Side-chain substitutions in a minibinder against a DUF4177 domain-containing protein

The starting design was a helical minibinder of 76 residues, modelled with its second and third helices against a DUF4177 domain-containing protein from Gemmataceae.

The target sequence, possibly one domain of that protein: MRMFAAVAMSAAVWLVTPEGTASAQEKAAVKWEYAELSFRGAPARPAGKDKDGNEVPATEGTLAIHWTTGDEDLSVKGWDELAKKLKVELKKDSSAVSQKIQVLNGLGAAGWEVVDLQAPIAQPGGFGGPGGGAAARVLMTRMLFKRRVP

The starting binder: SERSRIFRAQLDRLRALLERAKREPQPEEYYEETEAFIQRMADEVPEHLAGEFAKLVFEFDDLRYAARQRRRAAAQ

A model of the two together, with the target as the first chain:
């Protein structure tokens, strides 16, 4: 029975292999879940005066990040905080931009796909005009994701 | 200037919207409309008012998130 045992072991492998799982998955209705990542920031501004002589207090640099799924709403102030809540390991001493990319890569590894991106466009003479880069950052960038429900 | 005066009036209205949200729960539509107002304000922000505007925007984010958490808790 060595040939039958080998065939049975091969058949058992084929019966429990990803092929069988993929076949069952192919027959089930595909279900999707959605999530939104949105974020905005403002750089620090020193104290000073406006053009009319009014006192303008200093402001801290800030970042607001929201991750929303059907089951959870997360609000954090940094990509490292979001990474912790999503259990994404970050490389040591990463910049904020690198941390953001690593979080996005972690979402991809968890099966999330970007299906829409809405980023603000700077406007001349406003937050987006000369000297207005900080204001453009307070507008919300929104990313819509989808993922297959297992 | 007139632009600064108009924008300060908009800041006052935004501040009032936030104070109302602090005093009583608001539906998500309220926050969606407030966000749209913020986006329109962002087109014409005088540089000397940008810091104050940014402060209010981040206060808004905190209020909106807190409101979402309350609605989730109430739905359980």
């Amino acid at each position: 029975m060595r040939m039958f045992a080998a065939v049975a072991m091969s058949a058992a492998v084929w019966l429990v292999t990803p092929e069988g799982t993929a076949s069952a998955q192919e027959k089930a209705a595909v279900k999707w879940e959605y999530a939104e990542l949105s974020f905005r920031g403002a750089p620090a501004r020193p104290a000073g005066k406006d053009k009319d002589g009014n006192e303008v207090p200093a402001t801290e640099g800030t970042l607001a990040i929201h991750w929303t799924t059907g089951d959870e709403d997360l609000s954090v102030k940094g990509w490292d905080e979001l990474a912790k809540k999503l259990k994404v390991e970050l490389k040591k001493d990463s910049s904020a931009v690198s941390q953001k990319i690593q979080v996005l890569n972690g979402l991809g590894a968890a099966g999330w796909e970007v299906v829409d991106l809405q980023a603000p466009i700077a406007q001349p003479g406003g937050f987006g005009g000369p000297g207005g880069g900080a204001a453009a950052r307070v507008l919300m960038t929104r990313m819509l994701f989808k993922r297959r429900v297992p | 200037s007139e632009r600064s005066r108009i924008f300060r009036a908009q800041l006052d209205r935004l501040r009032a919207l936030l104070e109302r949200a602090k005093r009583e729960p608001q539906p998500e539509e309220y926050y969606e409309e407030t966000e749209a107002f913020i986006q329109r304000m962002a087109d014409e922000v005088p540089e000397h008012l940008a810091g104050e505007f940014a402060k209010l925007v981040f206060e808004f984010d905190d209020l909106r998130y807190a409101a979402r958490q309350r609605r989730r808790a109430a739905a359980q």

The third helix supplied most of the interface. Its Asp61 joined Glu35, from the second helix, in forming salt bridges with the target's Arg40, while Asp62 paired with the target's Lys77. Phe53 and Val57 rested on the target's Val138, and Tyr65, Arg68, Gln69 and Arg72 gathered around the target's Asp73. Throughout, residues belong to the binder unless assigned to the target.

Every structure and effect described here came from comparing computed predictions, with nothing measured. Each round began from the current lead, the best design up to that point.

Round 1. Proline went in place of Arg64, a third-helix residue that sat near another positive charge, the target's Arg142. Predicted affinity was far lower than for the starting design, and no reliable binding pose emerged. Proline lacks the backbone hydrogen that a helix needs, so damage to the helix probably outweighed any relief from repulsion.

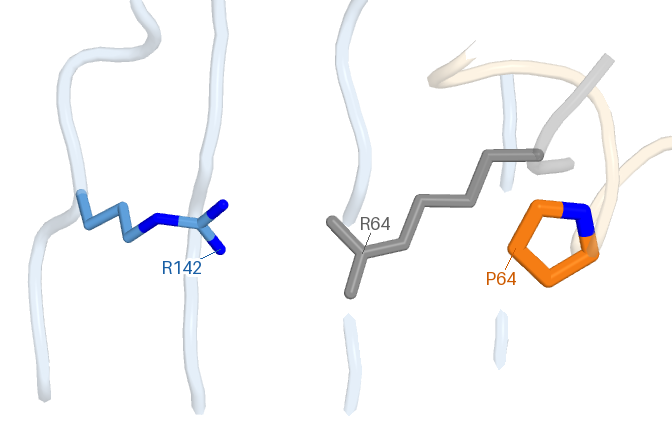
Proline in place of Arg64 near the target's Arg142, with the old side chain gray, the new one orange and the target residue blue. These views use one predicted model apiece and draw its polar contacts as dashes; the text counts only contacts that most of the models share.

Round 2. Lysine was tried in place of Arg72, which leaned on the target's Asp73 from late in the third helix. The substitution was predicted to be harmless but no help, and the starting design stayed. Lysine only grazed the target's Leu74. In a shifted pose, Arg68 gained a hydrogen bond to the target's His66 while Gln39 and Ala42 left the target's Leu139, changes that may have cancelled out.

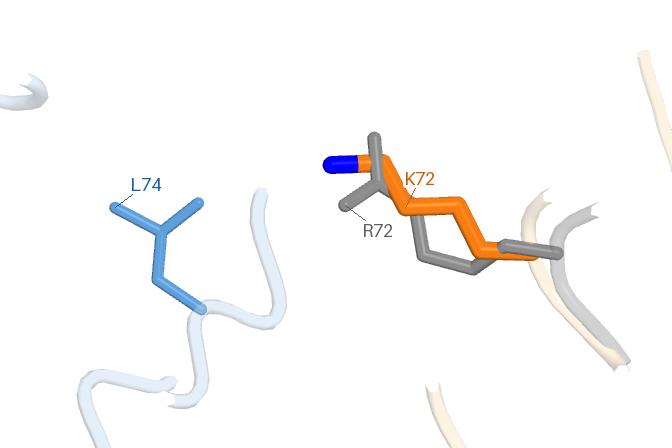
Lysine in place of Arg72 beside the target's Leu74, with the old binder laid onto the new pose.

Round 3. Next came asparagine in place of Glu35, the second helix's salt-bridge partner for the target's Arg40. This variant was predicted to bind worse and could not be placed with confidence. A shorter, neutral side chain presumably could not stand in for the charge pair.

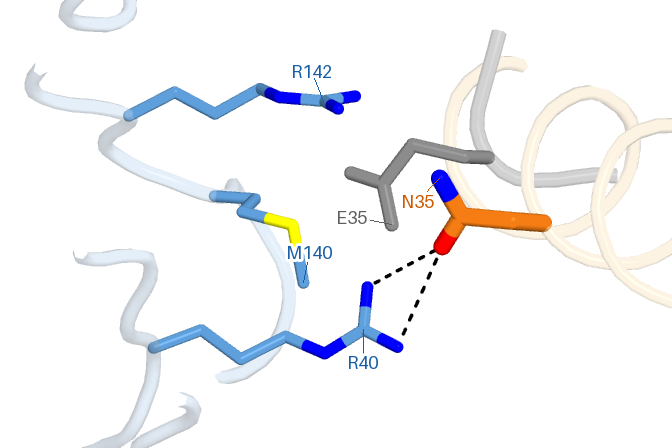
Asparagine in place of Glu35, with the target's Arg40, Met140 and Arg142.

Round 4. Serine went in place of Asp61, which paired with the same target arginine and touched the target's Ala64. The change was expected to reduce affinity sharply. No dependable pose remained, which, together with the previous round, suggested that the target's Arg40 needed both of its acidic partners.

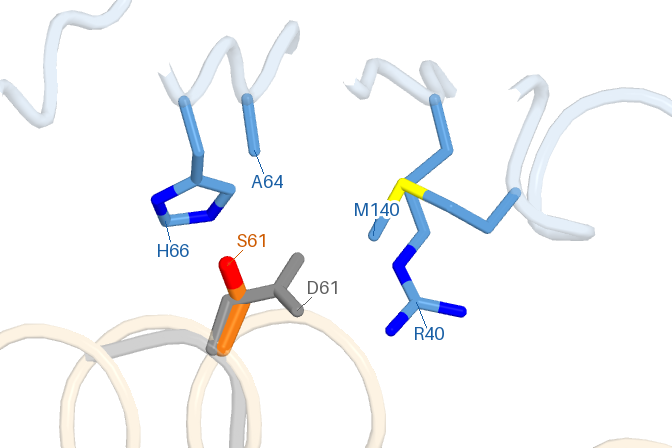
Serine in place of Asp61, laid onto the earlier pose, with the target's Arg40, Ala64, His66 and Met140.

Round 5. Glutamate was put in place of Phe58, whose ring lay against the target's Arg40, Gly41, Thr62, Leu63 and Ala64 from the middle of the third helix. Predicted affinity was higher, and this variant became the current lead. Glu58 kept the contact with the target's Thr62 and formed a salt bridge with its Lys77, while Arg68 and Gln69 gained polar links to the target's Asp73. An acid seemed to suit this polar, partly basic surface better than an aromatic ring.

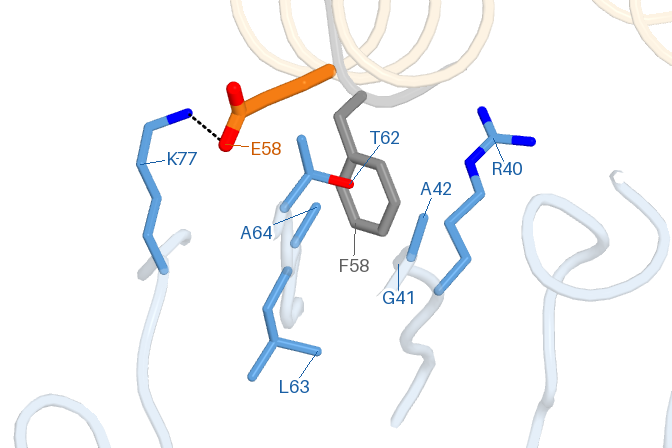
Glutamate in place of Phe58, with target residues including Arg40, Thr62 and Lys77.

Round 6. Two substitutions came together: glutamate in place of Gln39, which rested on the target's Leu139 from the second helix, and serine in place of Asp61, still paired with the target's Arg40. The combination was predicted to be very harmful and gave no trustworthy pose. Losing Asp61 could have been enough, so the effect of Glu39 remained unknown.

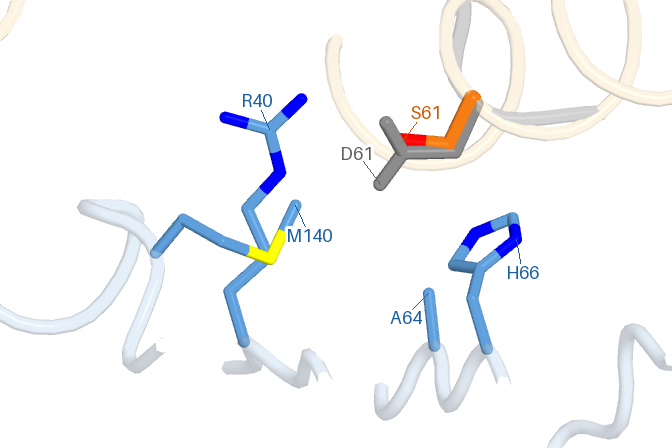
Serine in place of Asp61, laid onto the earlier pose, among the target's Arg40, Ala64, His66 and Met140.

Round 7. Glutamine went in place of Pro46, which lay in the loop between the two binding helices and had no steady contact with the target. The variant was predicted to bind worse. Glutamine found no partner either, but the pose moved and Val45 lost the target's Ala135. The rigid proline may have been holding the loop in shape.

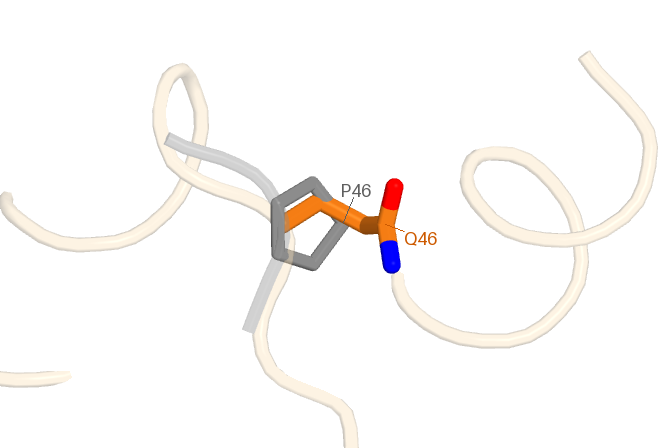
Glutamine in place of Pro46, with the old binder laid onto the new pose and no target residue near enough to draw.

Round 8. At the start of the third helix, phenylalanine was tried in place of His48, which touched the target's Asn54 and Val56. Predicted affinity was essentially unchanged, so histidine stayed. The new ring still met the target's Val56, and Val45 slid from the target's Ala135 to its Ala136. Either ring apparently served here.

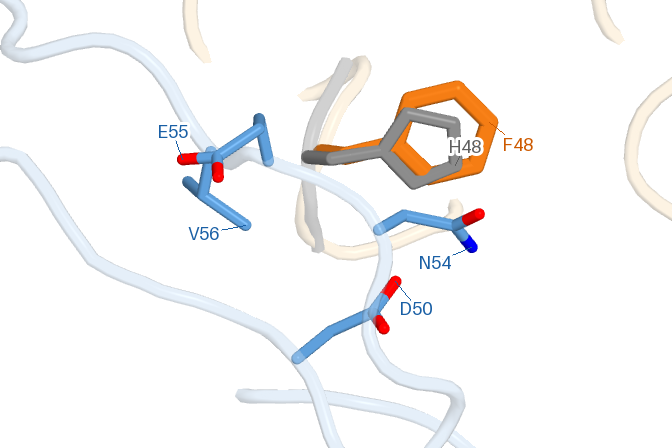
Phenylalanine in place of His48, with the target's Asp50, Asn54, Glu55 and Val56.

Round 9. Arginine in place of Glu58 reversed the charge of a residue that touched the target's Thr62 and paired with its Lys77. This was expected to reduce affinity, and glutamate was kept. Arginine held on to the target's Thr62 and bridged to its Glu60 instead, as the pose shifted. A long, positive side chain was probably less welcome near the target's lysine, despite the new salt bridge.

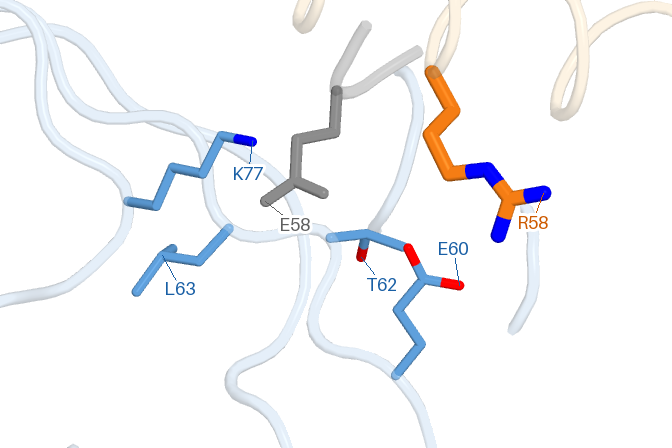
Arginine in place of Glu58, with the target's Glu60, Thr62, Leu63 and Lys77.

Round 10. Tyrosine went in place of Asp43, a second-helix residue with no consistent target contact. Predicted affinity was lower. The ring merely brushed the target's Ile121 and Gln123, and the binder shifted, taking His48 off the target's Val56 and bringing Glu28 near the like-charged Asp73 of the target. That rearrangement may have been the cost.

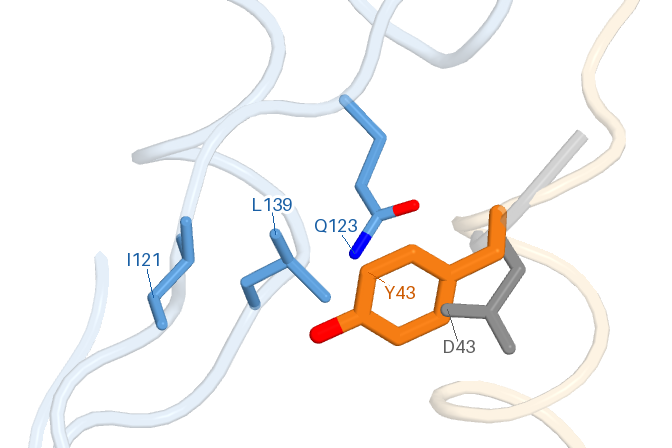
Tyrosine in place of Asp43 near the target's Ile121, Gln123 and Leu139, with the old binder laid onto the new pose.

Round 11. Leucine was then tried in place of the same unpartnered Asp43. It too was predicted to be harmful. Leucine made no lasting contact, and the pose moved again. With two larger, less polar residues faring alike, the aspartate may have helped indirectly through its charge, though the contacts did not show how.

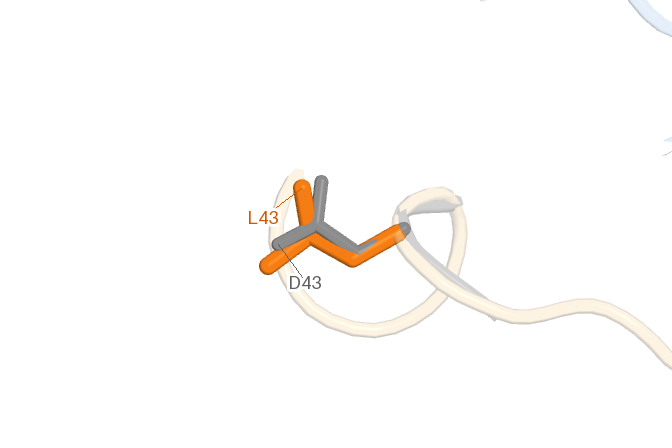
Leucine in place of Asp43, with the old binder laid onto the new pose and no target residue within drawing range.

Round 12. Serine went in place of Ala42, which skimmed the target's Ala135 and Val138 from the second helix, along with isoleucine in place of Phe53, which sat on that same valine. The pair was expected to enhance affinity, and both joined Glu58 in the current lead. Ser42 settled against the target's Val138 and Leu139, Ile53 kept the valine contact, and Gln39 hydrogen-bonded to the valine's backbone. Val45 and Ala50 also reached the target's Ala134. The fit around this hydrophobic stretch seemed closer, but neither substitution could be credited alone.

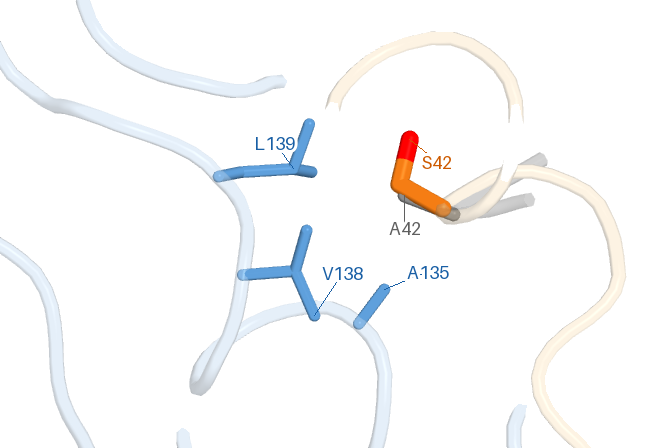
Serine in place of Ala42, with the target's Ala135, Val138 and Leu139.

Round 13. Glutamine in place of Pro46 was tried on this new background, where the proline still lacked a steady contact. Predicted affinity was much lower. Glutamine again stayed clear of the target, but Gln39 and Ser42 lost their links to the target's Val138, and Val45 left its Ala134. The loop's shape apparently supported the newly gained contacts.

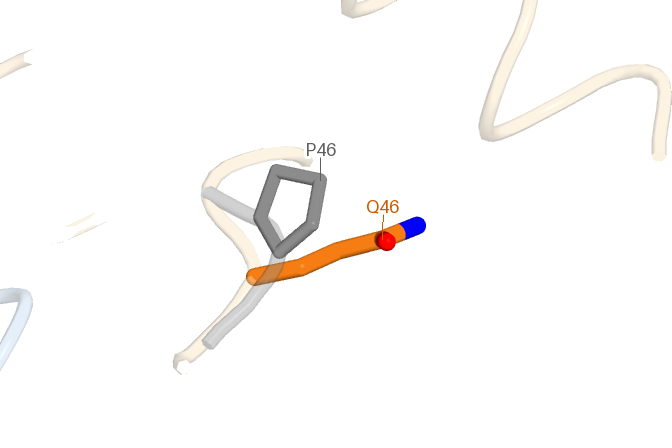
Glutamine in place of Pro46, with no target residue close enough to show.

Round 14. This round combined tryptophan in place of Glu35 with tyrosine in place of Asp62, acids that paired with the target's Arg40 and Lys77, respectively. The variant was predicted to bind far worse, and its pose was uncertain. Trading two salt bridges for bulky rings was the likely cause, although their shares could not be separated.

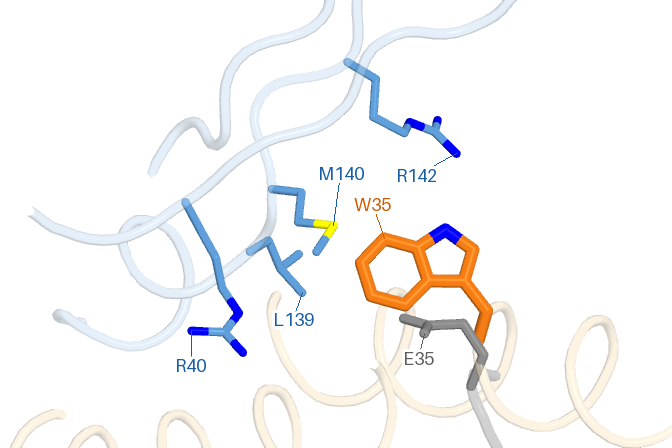
Tryptophan in place of Glu35, with the target's Arg40, Leu139, Met140 and Arg142.

Round 15. Glutamine went in place of Ala54, a third-helix residue lying against the target's Arg137. The substitution was predicted to be helpful and entered the current lead. The longer side chain touched the target's Thr62 and hydrogen-bonded to its Arg137 and the backbone of its Glu60. Glu58 exchanged its salt bridge for a hydrogen bond to the target's Thr62, and Arg68 lost its bridge to the target's Asp73. The new hydrogen bonds presumably more than repaid those losses.

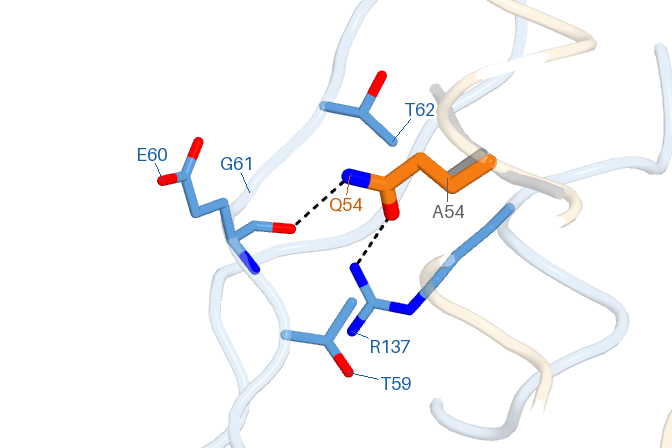
Glutamine in place of Ala54, with target residues including Glu60, Thr62 and Arg137.

Round 16. Glutamine was again put in place of Pro46, which now lightly touched the target's Ala134. The change was expected to reduce affinity greatly, and no credible pose was found. So faint a contact was unlikely to explain the loss, which again pointed to loop geometry.

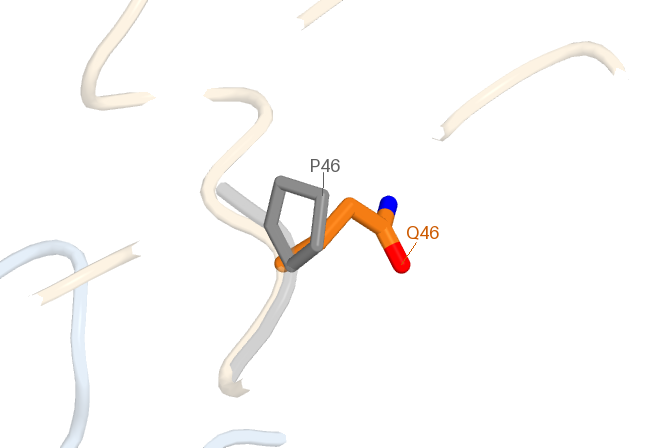
Glutamine in place of Pro46, laid onto the earlier pose, with no target residue near enough to draw.

Round 17. Tryptophan went in place of Val57, which nestled against the target's Arg40 and Val138 from the third helix. Predicted affinity was far lower, and the binder could not be positioned reliably. The large ring probably had no room at the centre of the interface.

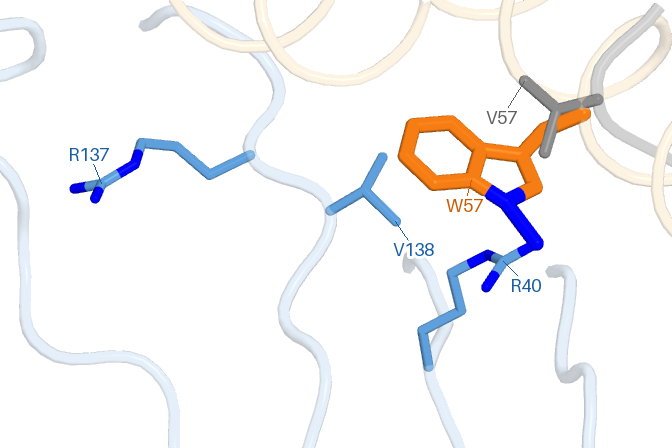
Tryptophan in place of Val57, with the target's Arg40, Arg137 and Val138.

The best design overall came from round 15. It carried Ser42, Ile53, Gln54 and Glu58, had a confidently modelled interface, and was predicted to bind far better than the starting design.

Its sequence: SERSRIFRAQLDRLRALLERAKREPQPEEYYEETEAFIQRMSDEVPEHLAGEIQKLVEEFDDLRYAARQRRRAAAQ

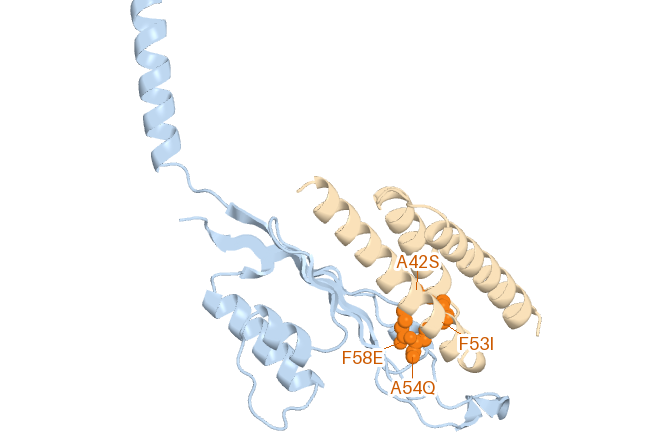
The whole final complex, with the target pale blue, the binder pale orange and the side chains that differ from the start as orange spheres.

So what did this target want? The predictions favored acids at binder positions 35 and 61, both facing the target's Arg40, with a compact hydrophobic residue at 57. They favored glutamine at 54 for hydrogen bonding, and glutamate over phenylalanine or arginine at 58, beside the target's Thr62. Against the target's Val138 and Leu139, they preferred serine at 42 with isoleucine at 53, tested only as a pair. Asp62 kept its bridge to the target's Lys77, and Tyr65, Arg68 and Gln69 lined its Asp73, though none of these was changed alone. Positions 48 and 72 tolerated similar side chains.

The predictions argued against removing the acids around the target's Arg40, crowding position 57 or putting proline within the third helix. They also favored keeping Asp43 and Pro46, a reminder that residues with little or no target contact could still matter to predicted affinity.